# Side-chain swaps in a minibinder against FliT

The target was the flagellar protein FliT from Chitinibacteraceae.

Target sequence: MARPDITHTLRALDVLAAQMLADAHEQRWDDLLERQPIWIALHQALHDIDWTQYSPQEQDQLTQLMDNLQNAIAELTALAEAWKPELQAMMNVLQNSSKLDRAYRV

Starting binder sequence: SAISKIDLADFIKSLAKFDKKLFSKVRKRIAFKGFDELLPEYPEAEEDGDDEEAEELLEKIEKLLERLEKVLEEVD

Here is the predicted structure of the unmutated complex.
Amino acid sequence: MARPDITHTLRALDVLAAQMLADAHEQRWDDLLERQPIWIALHQALHDIDWTQYSPQEQDQLTQLMDNLQNAIAELTALAEAWKPELQAMMNVLQNSSKLDRAYRV
Amino acid sequence: SAISKIDLADFIKSLAKFDKKLFSKVRKRIAFKGFDELLPEYPEAEEDGDDEEAEELLEKIEKLLERLEKVLEEVD
Repeated sequence: MARPDITHTLRALDVLAAQMLADAHEQRWDDLLERQPIWIALHQALHDIDWTQYSPQEQDQLTQLMDNLQNAIAELTALAEAWKPELQAMMNVLQNSSKLDRAYRV
Repeated sequence: SAISKIDLADFIKSLAKFDKKLFSKVRKRIAFKGFDELLPEYPEAEEDGDDEEAEELLEKIEKLLERLEKVLEEVD
């Protein structure tokens, strides 16, 4: 009989997050988005697990997996938002062009 | 890492909140994708003095900005 195993589920999430980080670093955002159904399924598996059955030693291992996942999510979020300063820099270049001076002068 | 040791259930529940936020931001990054191709071309056209190319790139950039603004307003 196979019981849900939060450790294996969290390890799977950590592996998936690492794959998503690689996608983001290589600008493969469409590939990253395609992983969403698997990501959601793994999150849902966590909600079904009775985590109260885990020992303190197992909880320490789970804590490290959760810390790794938090760090990966923070980095993914930052990478996904990096376009905003790039857009601002592009707008500054366009503002200094002769055609932009004619059209958008303030 | 005190929060991780004490309340695994709360952490697991909090991951669901990041689910929506993360992939919404990824969709916005994809909407910006057209700018990745245009960003180097406009300064190059300006440096080369190709005014027709620079003007065409400006029009494409303005259209992409309008699309990006719509995507940012459609937060789903």

All structures and binding outcomes described here were computed predictions, not experimental measurements.

## Design 1: I12V, F18N, R29E, L39F

The starting binder was the first reference, meaning the best design so far. Its Ile12 touched target Leu46 and His47, its Phe18 touched Ile73, and its Leu39 touched Met90. Binder Arg29 hydrogen-bonded to target Gln27 and lay against Trp29, Ala80 and Trp83.

If these swaps were made, binding would be expected to suffer severely. The variant could not be placed confidently on the target, so no contacts explained the result. Polar asparagine may have been a poor partner for target Ile73.

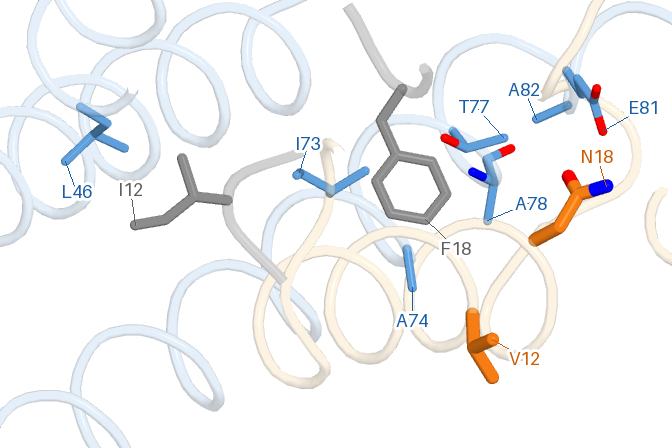
I12V and F18N overlaid on the reference pose near target Leu46 and Ile73, with old side chains gray, new ones orange and target residues blue. Only one of the repeated predictions is pictured each time, with dashes for its possible hydrogen bonds; the description keeps to bonds found in a majority of the models.

## Design 2: V26L, R29K, F32K, E55L

Binder Val26 sat against target Trp29, Leu32 and Leu33, and binder Phe32 against Trp83 and Leu87. Binder Arg29 bonded to target Gln27, while binder Glu55 only grazed Lys99.

The swaps appeared to impair predicted binding greatly, and no reliable pose emerged. One plausible cause was F32K, which put a charge where an aromatic ring had covered hydrophobic surface.

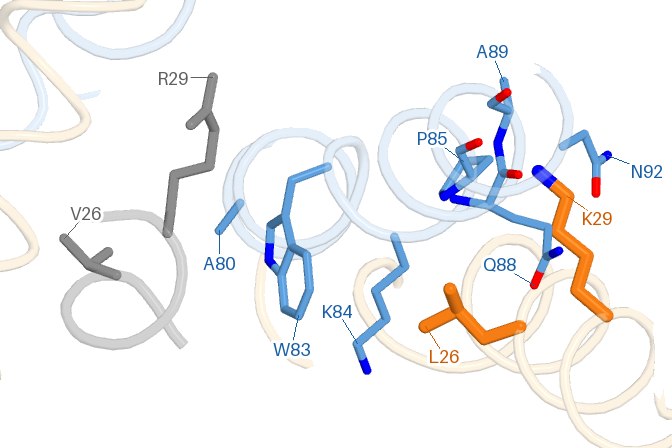
V26L and R29K overlaid on the reference pose near target Ala80, Trp83 and Lys84.

## Design 3: F18M, D19Q, L22V, P43T

On the binder's first helix, Phe18 and Leu22 touched target Ile73 and Leu76, respectively. Binder Asp19 hydrogen-bonded to target Trp39 and touched His43, and binder Pro43 brushed Val93.

This variant's predicted affinity increased, and it became the reference. Met18 and Val22 kept their predecessors' partners, Thr43 made no lasting contact, and Gln19 bonded to target Gln36 while resting on Trp39. Binder Leu72 gained target Leu87, whereas binder Tyr42 lost its packing. A neutral residue at 19 may have been easier to bury than aspartate, although no swap was tested alone.

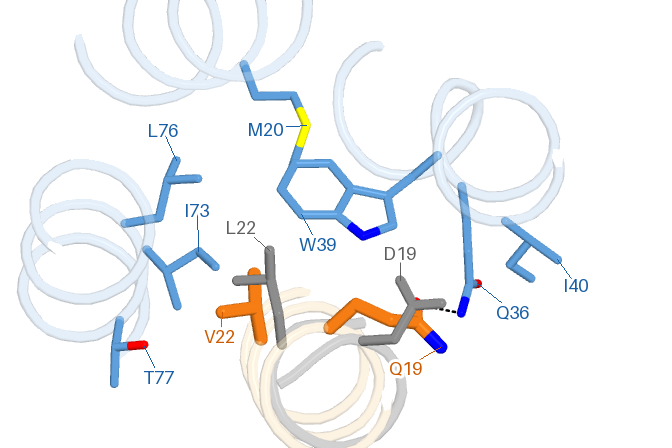
D19Q and L22V beside target Gln36, Trp39 and Leu76.

## Design 4: L8M, I12V, D36V, V75S

Binder Leu8 touched target Ile49, Trp51 and Met66. Binder Ile12 met Leu46 and His47, with a backbone hydrogen bond to target His43. Binder Asp36 skimmed target Met90, and binder Val75 had no steady partner.

Owing to these swaps, the modelled complex strengthened, and all were carried forward. Met8 retained target Trp51 and Met66, Val12 retained Leu46 and the backbone bond, and binder Leu68 gained target Trp83. Neither Val36 nor Ser75 engaged the target steadily, and the contacts offered no clear cause for the gain.

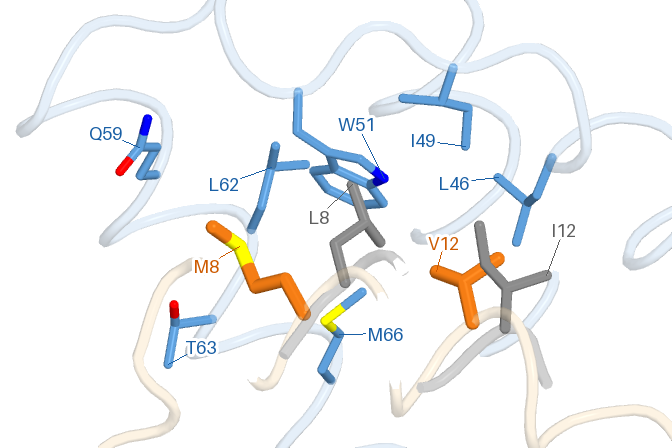
L8M and I12V beside target Leu46, Trp51 and Met66.

## Design 5: I3L, F11Q, V71A, D76N

Binder Phe11 lay against target Met66, Leu69 and Gln70, and binder Val71 against Trp83. The binder's Ile3 and Asp76 made no persistent contact.

If these swaps were made, predicted binding would probably be about the same, so the reference stood. Gln11 kept only target Met66, and Ala71 still reached Trp83. Binder Leu15 picked up target Met66 and binder Ser75 picked up Lys84, perhaps offsetting the lost ring.

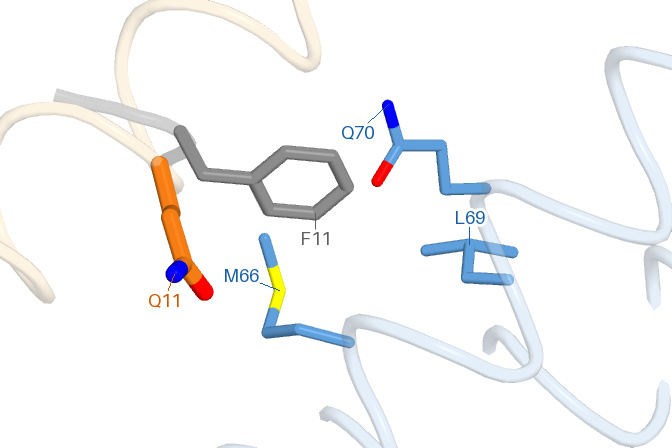
F11Q beside target Met66, Leu69 and Gln70.

## Design 6: M8R, Q19N, R27M, L39I

Binder Met8 touched target Trp51 and Met66. Binder Gln19 and Arg27 both hydrogen-bonded to target Gln36, the former also touching Trp39 and Ile40, the latter Leu33. Binder Leu39 grazed Met90.

The swaps appeared to impair computed binding and were dropped. Arg8 kept target Trp51 and bonded to Gln59 but left Met66. Asn19 scarcely reached target Ile40, Met27 kept only Leu33, and Ile39 remained peripheral. Losing the bonds to target Gln36 may have contributed.

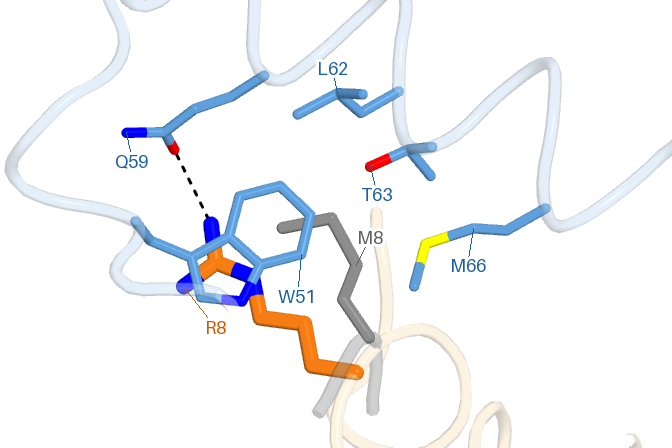
M8R beside target Trp51, Gln59 and Met66.

## Design 7: A9W, F23D, F32I, D76H

Binder Phe23 nestled among target Met20, Leu32, Leu33, Gln36 and Trp39, while binder Phe32 covered Trp83, Glu86, Leu87 and Met90. Binder Ala9 and Asp76 lacked steady partners.

The variant's predicted affinity fell far below that of the reference. Asp23 merely brushed target Leu33 and Gln36, Ile32 held only Trp83, and Trp9 and His76 added little. A short carboxylate in a largely hydrophobic pocket was probably costly, as was the reduced coverage at 32.

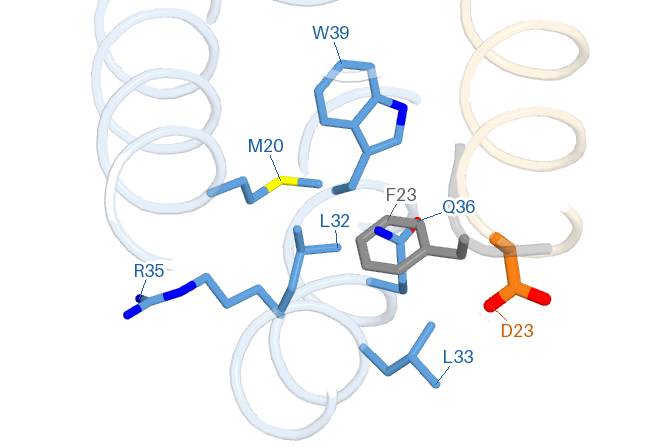
F23D among target Met20, Leu32, Leu33, Gln36 and Trp39.

## Design 8: A16I, Q19H, F23M, F35M

Binder Ala16 grazed target His43, and binder Gln19 bonded to Gln36. The binder's Phe23 filled its pocket, and its Phe35 touched target Leu87 and Met90.

Owing to these swaps, the predicted complex weakened. Ile16 reached target His43 and His19 bonded to Trp39, but Met23 lost target Leu33 and Trp39, and Met35 hardly met its partners. Flexible methionine seemed an incomplete substitute for broad aromatic rings.

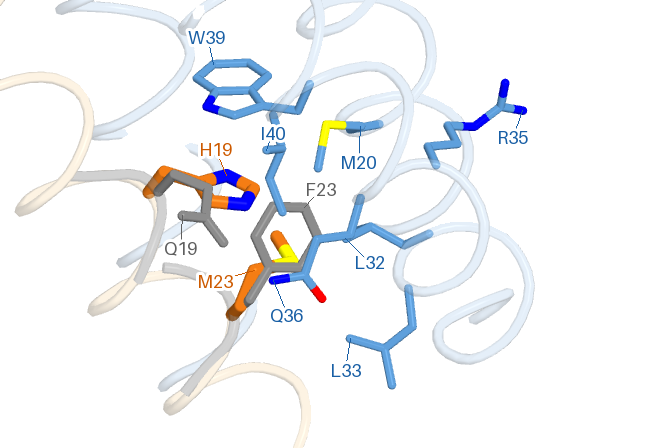
F23M and Q19H beside target Met20, Leu32, Gln36 and Trp39.

## Design 9: I3L, Q19S, K28N, R29A

Binder Gln19 touched target Gln36, Trp39 and Ile40. Binder Arg29 bonded to target Gln27 and leaned on Trp29 and Trp83. Binder Lys28 skimmed Trp83, and binder Ile3 had no regular contact.

This variant's computed affinity rose, making it the new reference. Ser19 hydrogen-bonded to target Trp39, Asn28 settled against Trp83, and Ala29 kept Trp29, while Leu3 stayed unengaged. Binder Val22 regained target Leu76. The bond to target Gln27 was evidently dispensable here, and smaller side chains may have let the helix seat better.

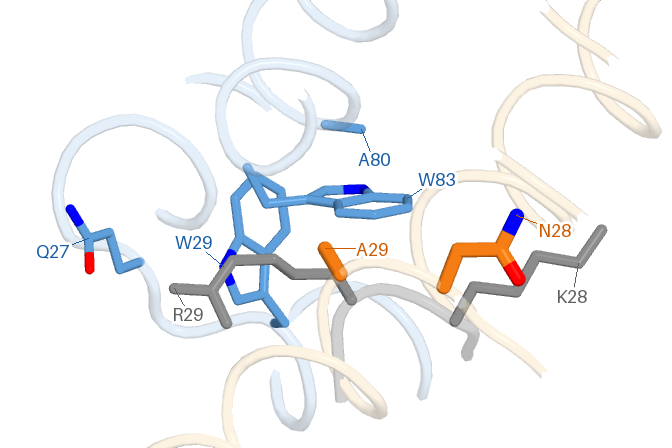
R29A and K28N beside target Gln27, Trp29 and Trp83.

## Design 10: R27V, A29G, E55L, L58Q

Binder Arg27 touched target Leu33 and bonded to Gln36, and binder Ala29 touched Trp29. Glu55 and Leu58, on the binder's second helix, had no stable contacts.

The swaps appeared to impair modelled binding. Val27 kept target Leu33 without the hydrogen bond, Gly29 lost Trp29, and Leu55 and Gln58 found no partners. Glycine and valine also favor helices less than the residues they replaced, which may have compounded these losses.

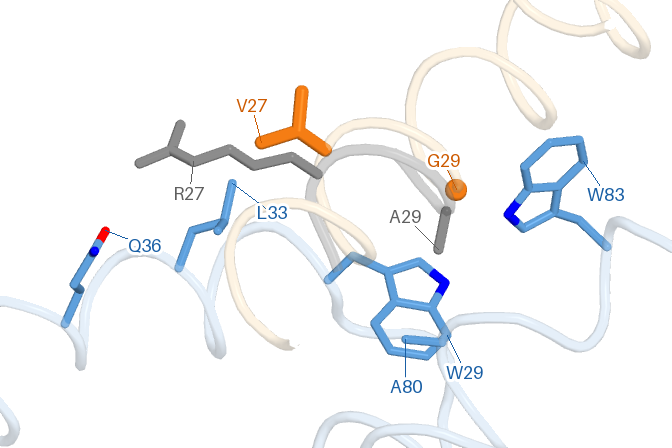
R27V and A29G beside target Trp29, Leu33 and Gln36.

## Design 11: M8Y, F23W, D51F, E69D

Binder Met8 touched target Trp51 and Met66, binder Phe23 occupied its pocket, and binder Glu69 touched target Met91. Binder Asp51 had no consistent partner.

The variant's predicted affinity roughly matched that of the reference, which was retained. Tyr8 met target Ile6, Ile49 and Met66 and bonded to the His47 backbone. Trp23 kept the pocket contacts except target Leu33, which binder Val26 took up. Asp69 only grazed target Leu87, and Phe51 stayed free. Positions 8 and 23 apparently had room for larger aromatic residues.

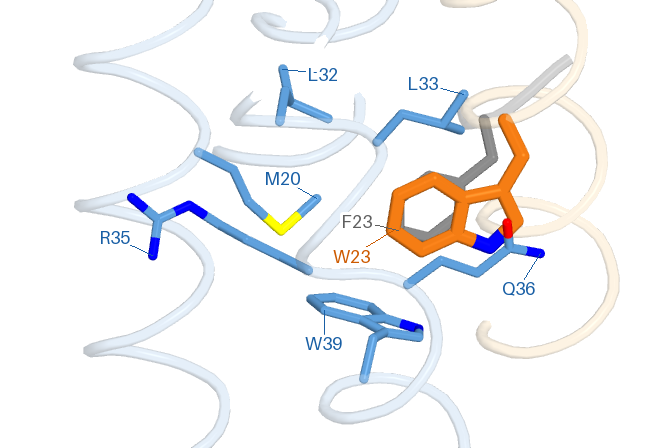
F23W among target Met20, Leu32, Gln36 and Trp39.

## Design 12: S1D, V12I, E47R, L72D

Binder Val12 touched target His43 and Leu46, and binder Leu72, on the second helix, lay against Trp83, Lys84 and Leu87. Binder Ser1 and Glu47 made no lasting contact.

Owing to these swaps, the computed complex weakened. Ile12 added target His47, but Asp72 kept only Lys84, and binder Leu65 lost target Leu87. Asp1 and Arg47 remained unengaged. Lost hydrophobic cover over target Trp83 and Leu87 was the likeliest cause.

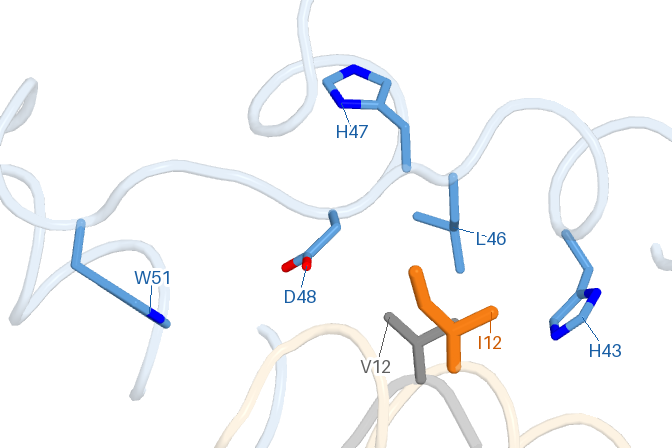
V12I beside target His43, Leu46 and His47.

## Design 13: A16N, Y42F, V71L, L72D

Binder Val71 and Leu72 shared target Trp83, with Leu72 also reaching target Lys84 and Leu87. Binder Ala16 brushed His43, and binder Tyr42 had no steady partner.

If these swaps were made, binding would be expected to weaken. Asn16 touched target His43 and Phe42 touched Leu100, but Leu71 and Asp72 both left target Trp83. Asp72 formed a salt bridge with target Lys84, which apparently could not replace leucine's packing, consistent with design 12.

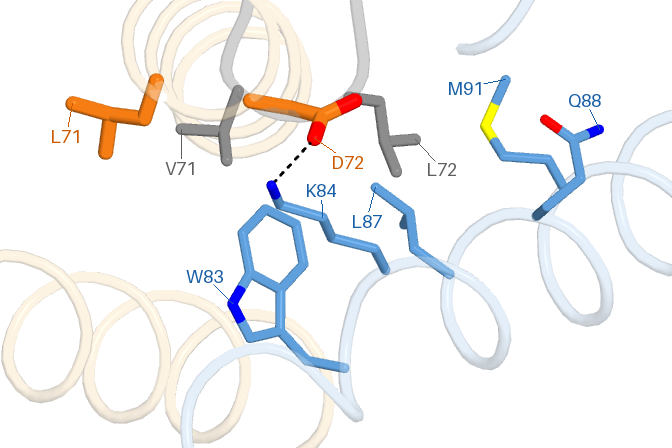
L72D and V71L beside target Trp83, Lys84 and Leu87.

## Design 14: S1T, R27I, F32K, E62Q

Binder Arg27 engaged target Leu33 and Gln36, and binder Phe32 spanned Trp83, Glu86, Leu87 and Met90. Binder Ser1 and Glu62 lacked regular contacts.

The swaps appeared to impair predicted binding severely, leaving no trustworthy pose. F32K was shared with design 2, suggesting that lysine suited this mostly hydrophobic patch poorly despite the nearby target Glu86. R27I may also have contributed.

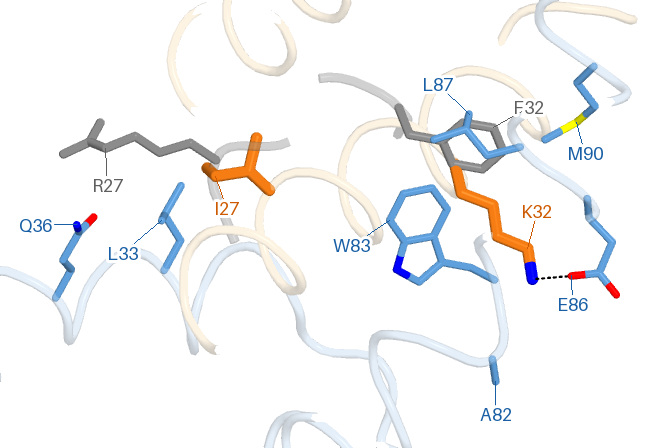
F32K and R27I with target Leu33, Gln36, Trp83 and Leu87.

## Design 15: F11Y, V26L, E47H, L72Y

Binder Phe11 touched target Met66 and Gln70, binder Val26 touched Trp29 and Leu32, and binder Leu72 touched Trp83, Lys84 and Leu87. Binder Glu47 was unengaged.

This variant's modelled affinity decreased relative to the reference. Tyr11 gained a hydrogen bond to target Asp67, Tyr72 gained one to Gln88, and Leu26 added Leu33. However, Tyr72 lost target Leu87, and binder Arg27 lost Leu33 and Gln36. The bulkier Leu26 may have displaced its neighbor, and the new bonds seemingly did not compensate.

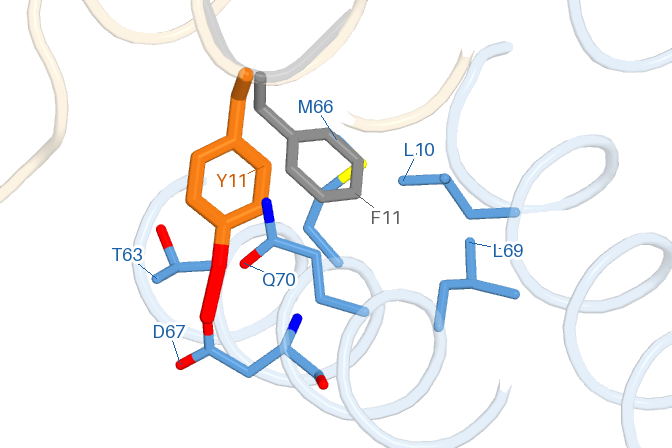
F11Y beside target Met66, Asp67 and Gln70.

## Design 16: K5N, F23L, F35R, L65E

Binder Lys5 skimmed target Trp51, and binder Phe23 filled the pocket beside target Trp39. Binder Phe35 and Leu65 touched target Met90 and Leu87, respectively.

Owing to these swaps, the predicted complex weakened drastically, and its geometry became too uncertain to assign contacts. Charges at 35 and 65 would have faced hydrophobic partners, and leucine may have underfilled the pocket at 23.

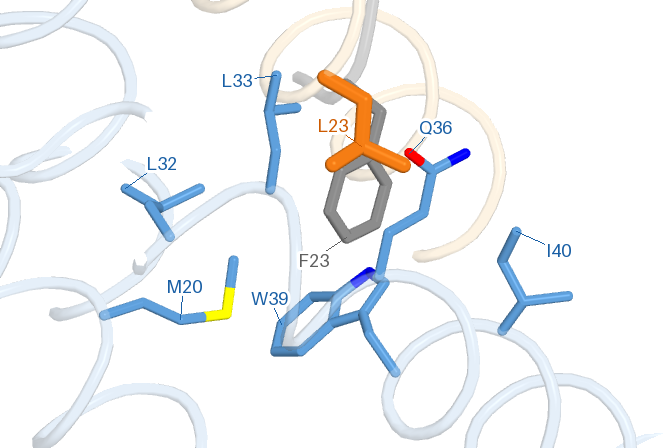
F23L with target Met20, Leu32, Leu33 and Trp39.

## Design 17: M8K, F23M, L68E, L72F

Binder Met8 rested on target Trp51 and Met66, and binder Phe23 sat in its pocket. Binder Leu68 and Leu72 both touched target Trp83, the latter also meeting Lys84 and Leu87.

If these swaps were made, computed binding would probably be greatly compromised. Lys8 only grazed target Trp51, and Met23 lost Leu33. Glu68 and Phe72 left target Trp83 for Leu87 and Gln88, respectively. Poorer hydrophobic packing on both helices probably added up.

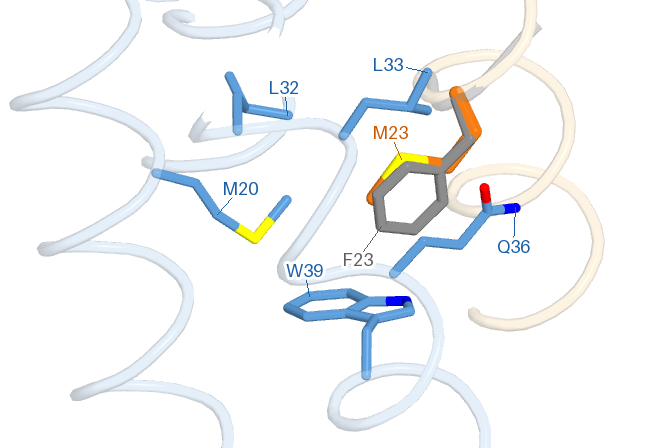
F23M among target Met20, Leu32, Gln36 and Trp39.

## Design 18: K25Q, Y42H, L58I, L68G

Binder Lys25 touched target Thr77 and formed a salt bridge with Glu81, while binder Leu68 touched Trp83. Binder Tyr42 and Leu58 had no persistent partners.

The swaps appeared to impair predicted binding sharply. Gln25 touched target Ala80 and Glu81 and bonded to Trp83, while binder Lys21 took over the salt bridge. Gly68 lost target Trp83, binder Leu65 lost Leu87, and His42 and Ile58 stayed unengaged. Because a salt bridge survived, glycine at 68 seemed the likelier cause, removing packing and perhaps loosening the helix.

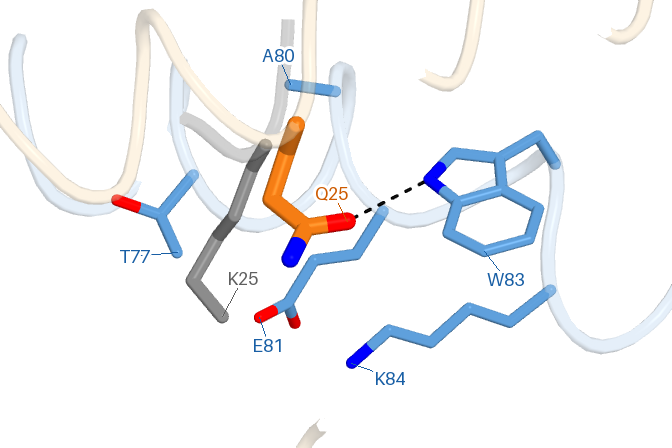
K25Q beside target Thr77, Ala80, Glu81 and Trp83.

## The combined swaps and what the predictions favored

Design 9 was the best overall, with a confidently modelled interface and far better predicted binding than the start. It carried I3L, L8M, I12V, F18M, D19S, L22V, K28N, R29A, D36V, P43T and V75S.

Final binder sequence: SALSKIDMADFVKSLAKMSKKVFSKVRNAIAFKGFVELLPEYTEAEEDGDDEEAEELLEKIEKLLERLEKVLEESD

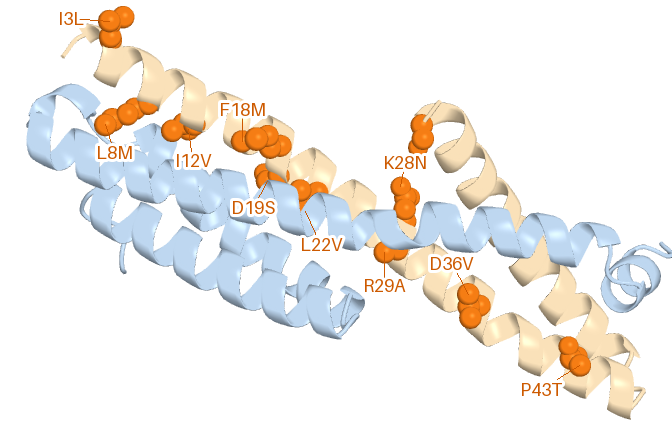
The whole final complex, with the target pale blue, the binder pale orange and side chains that differ from the start as orange spheres.

Because swaps came in groups, preferences at single positions remained inferences. The predictions favored an aromatic residue at binder position 23, either phenylalanine or tryptophan, in the pocket lined by target Met20, Leu32 and Trp39. They also favored hydrophobic cover over target Trp83, Leu87 and Met90, supplied by binder Phe32 and Phe35 and leucines at 65, 68 and 72.

Along the first helix, binder Met8, Val12, Met18 and Val22 suited target Met66, Leu46, Ile73 and Leu76, respectively. The best design paired small residues, serine at 19 and alanine at 29, with target Trp39 and Trp29, and kept binder Lys25 and Arg27 for target Glu81 and Gln36. Position 11 seemed to tolerate losing its ring.

The predictions disfavored charges at binder positions 8, 23, 32, 35, 65, 68 and 72, non-aromatic residues at 23, and glycine at helical positions 29 and 68. They generally favored preserving hydrophobic packing over trading it for new hydrogen bonds or salt bridges.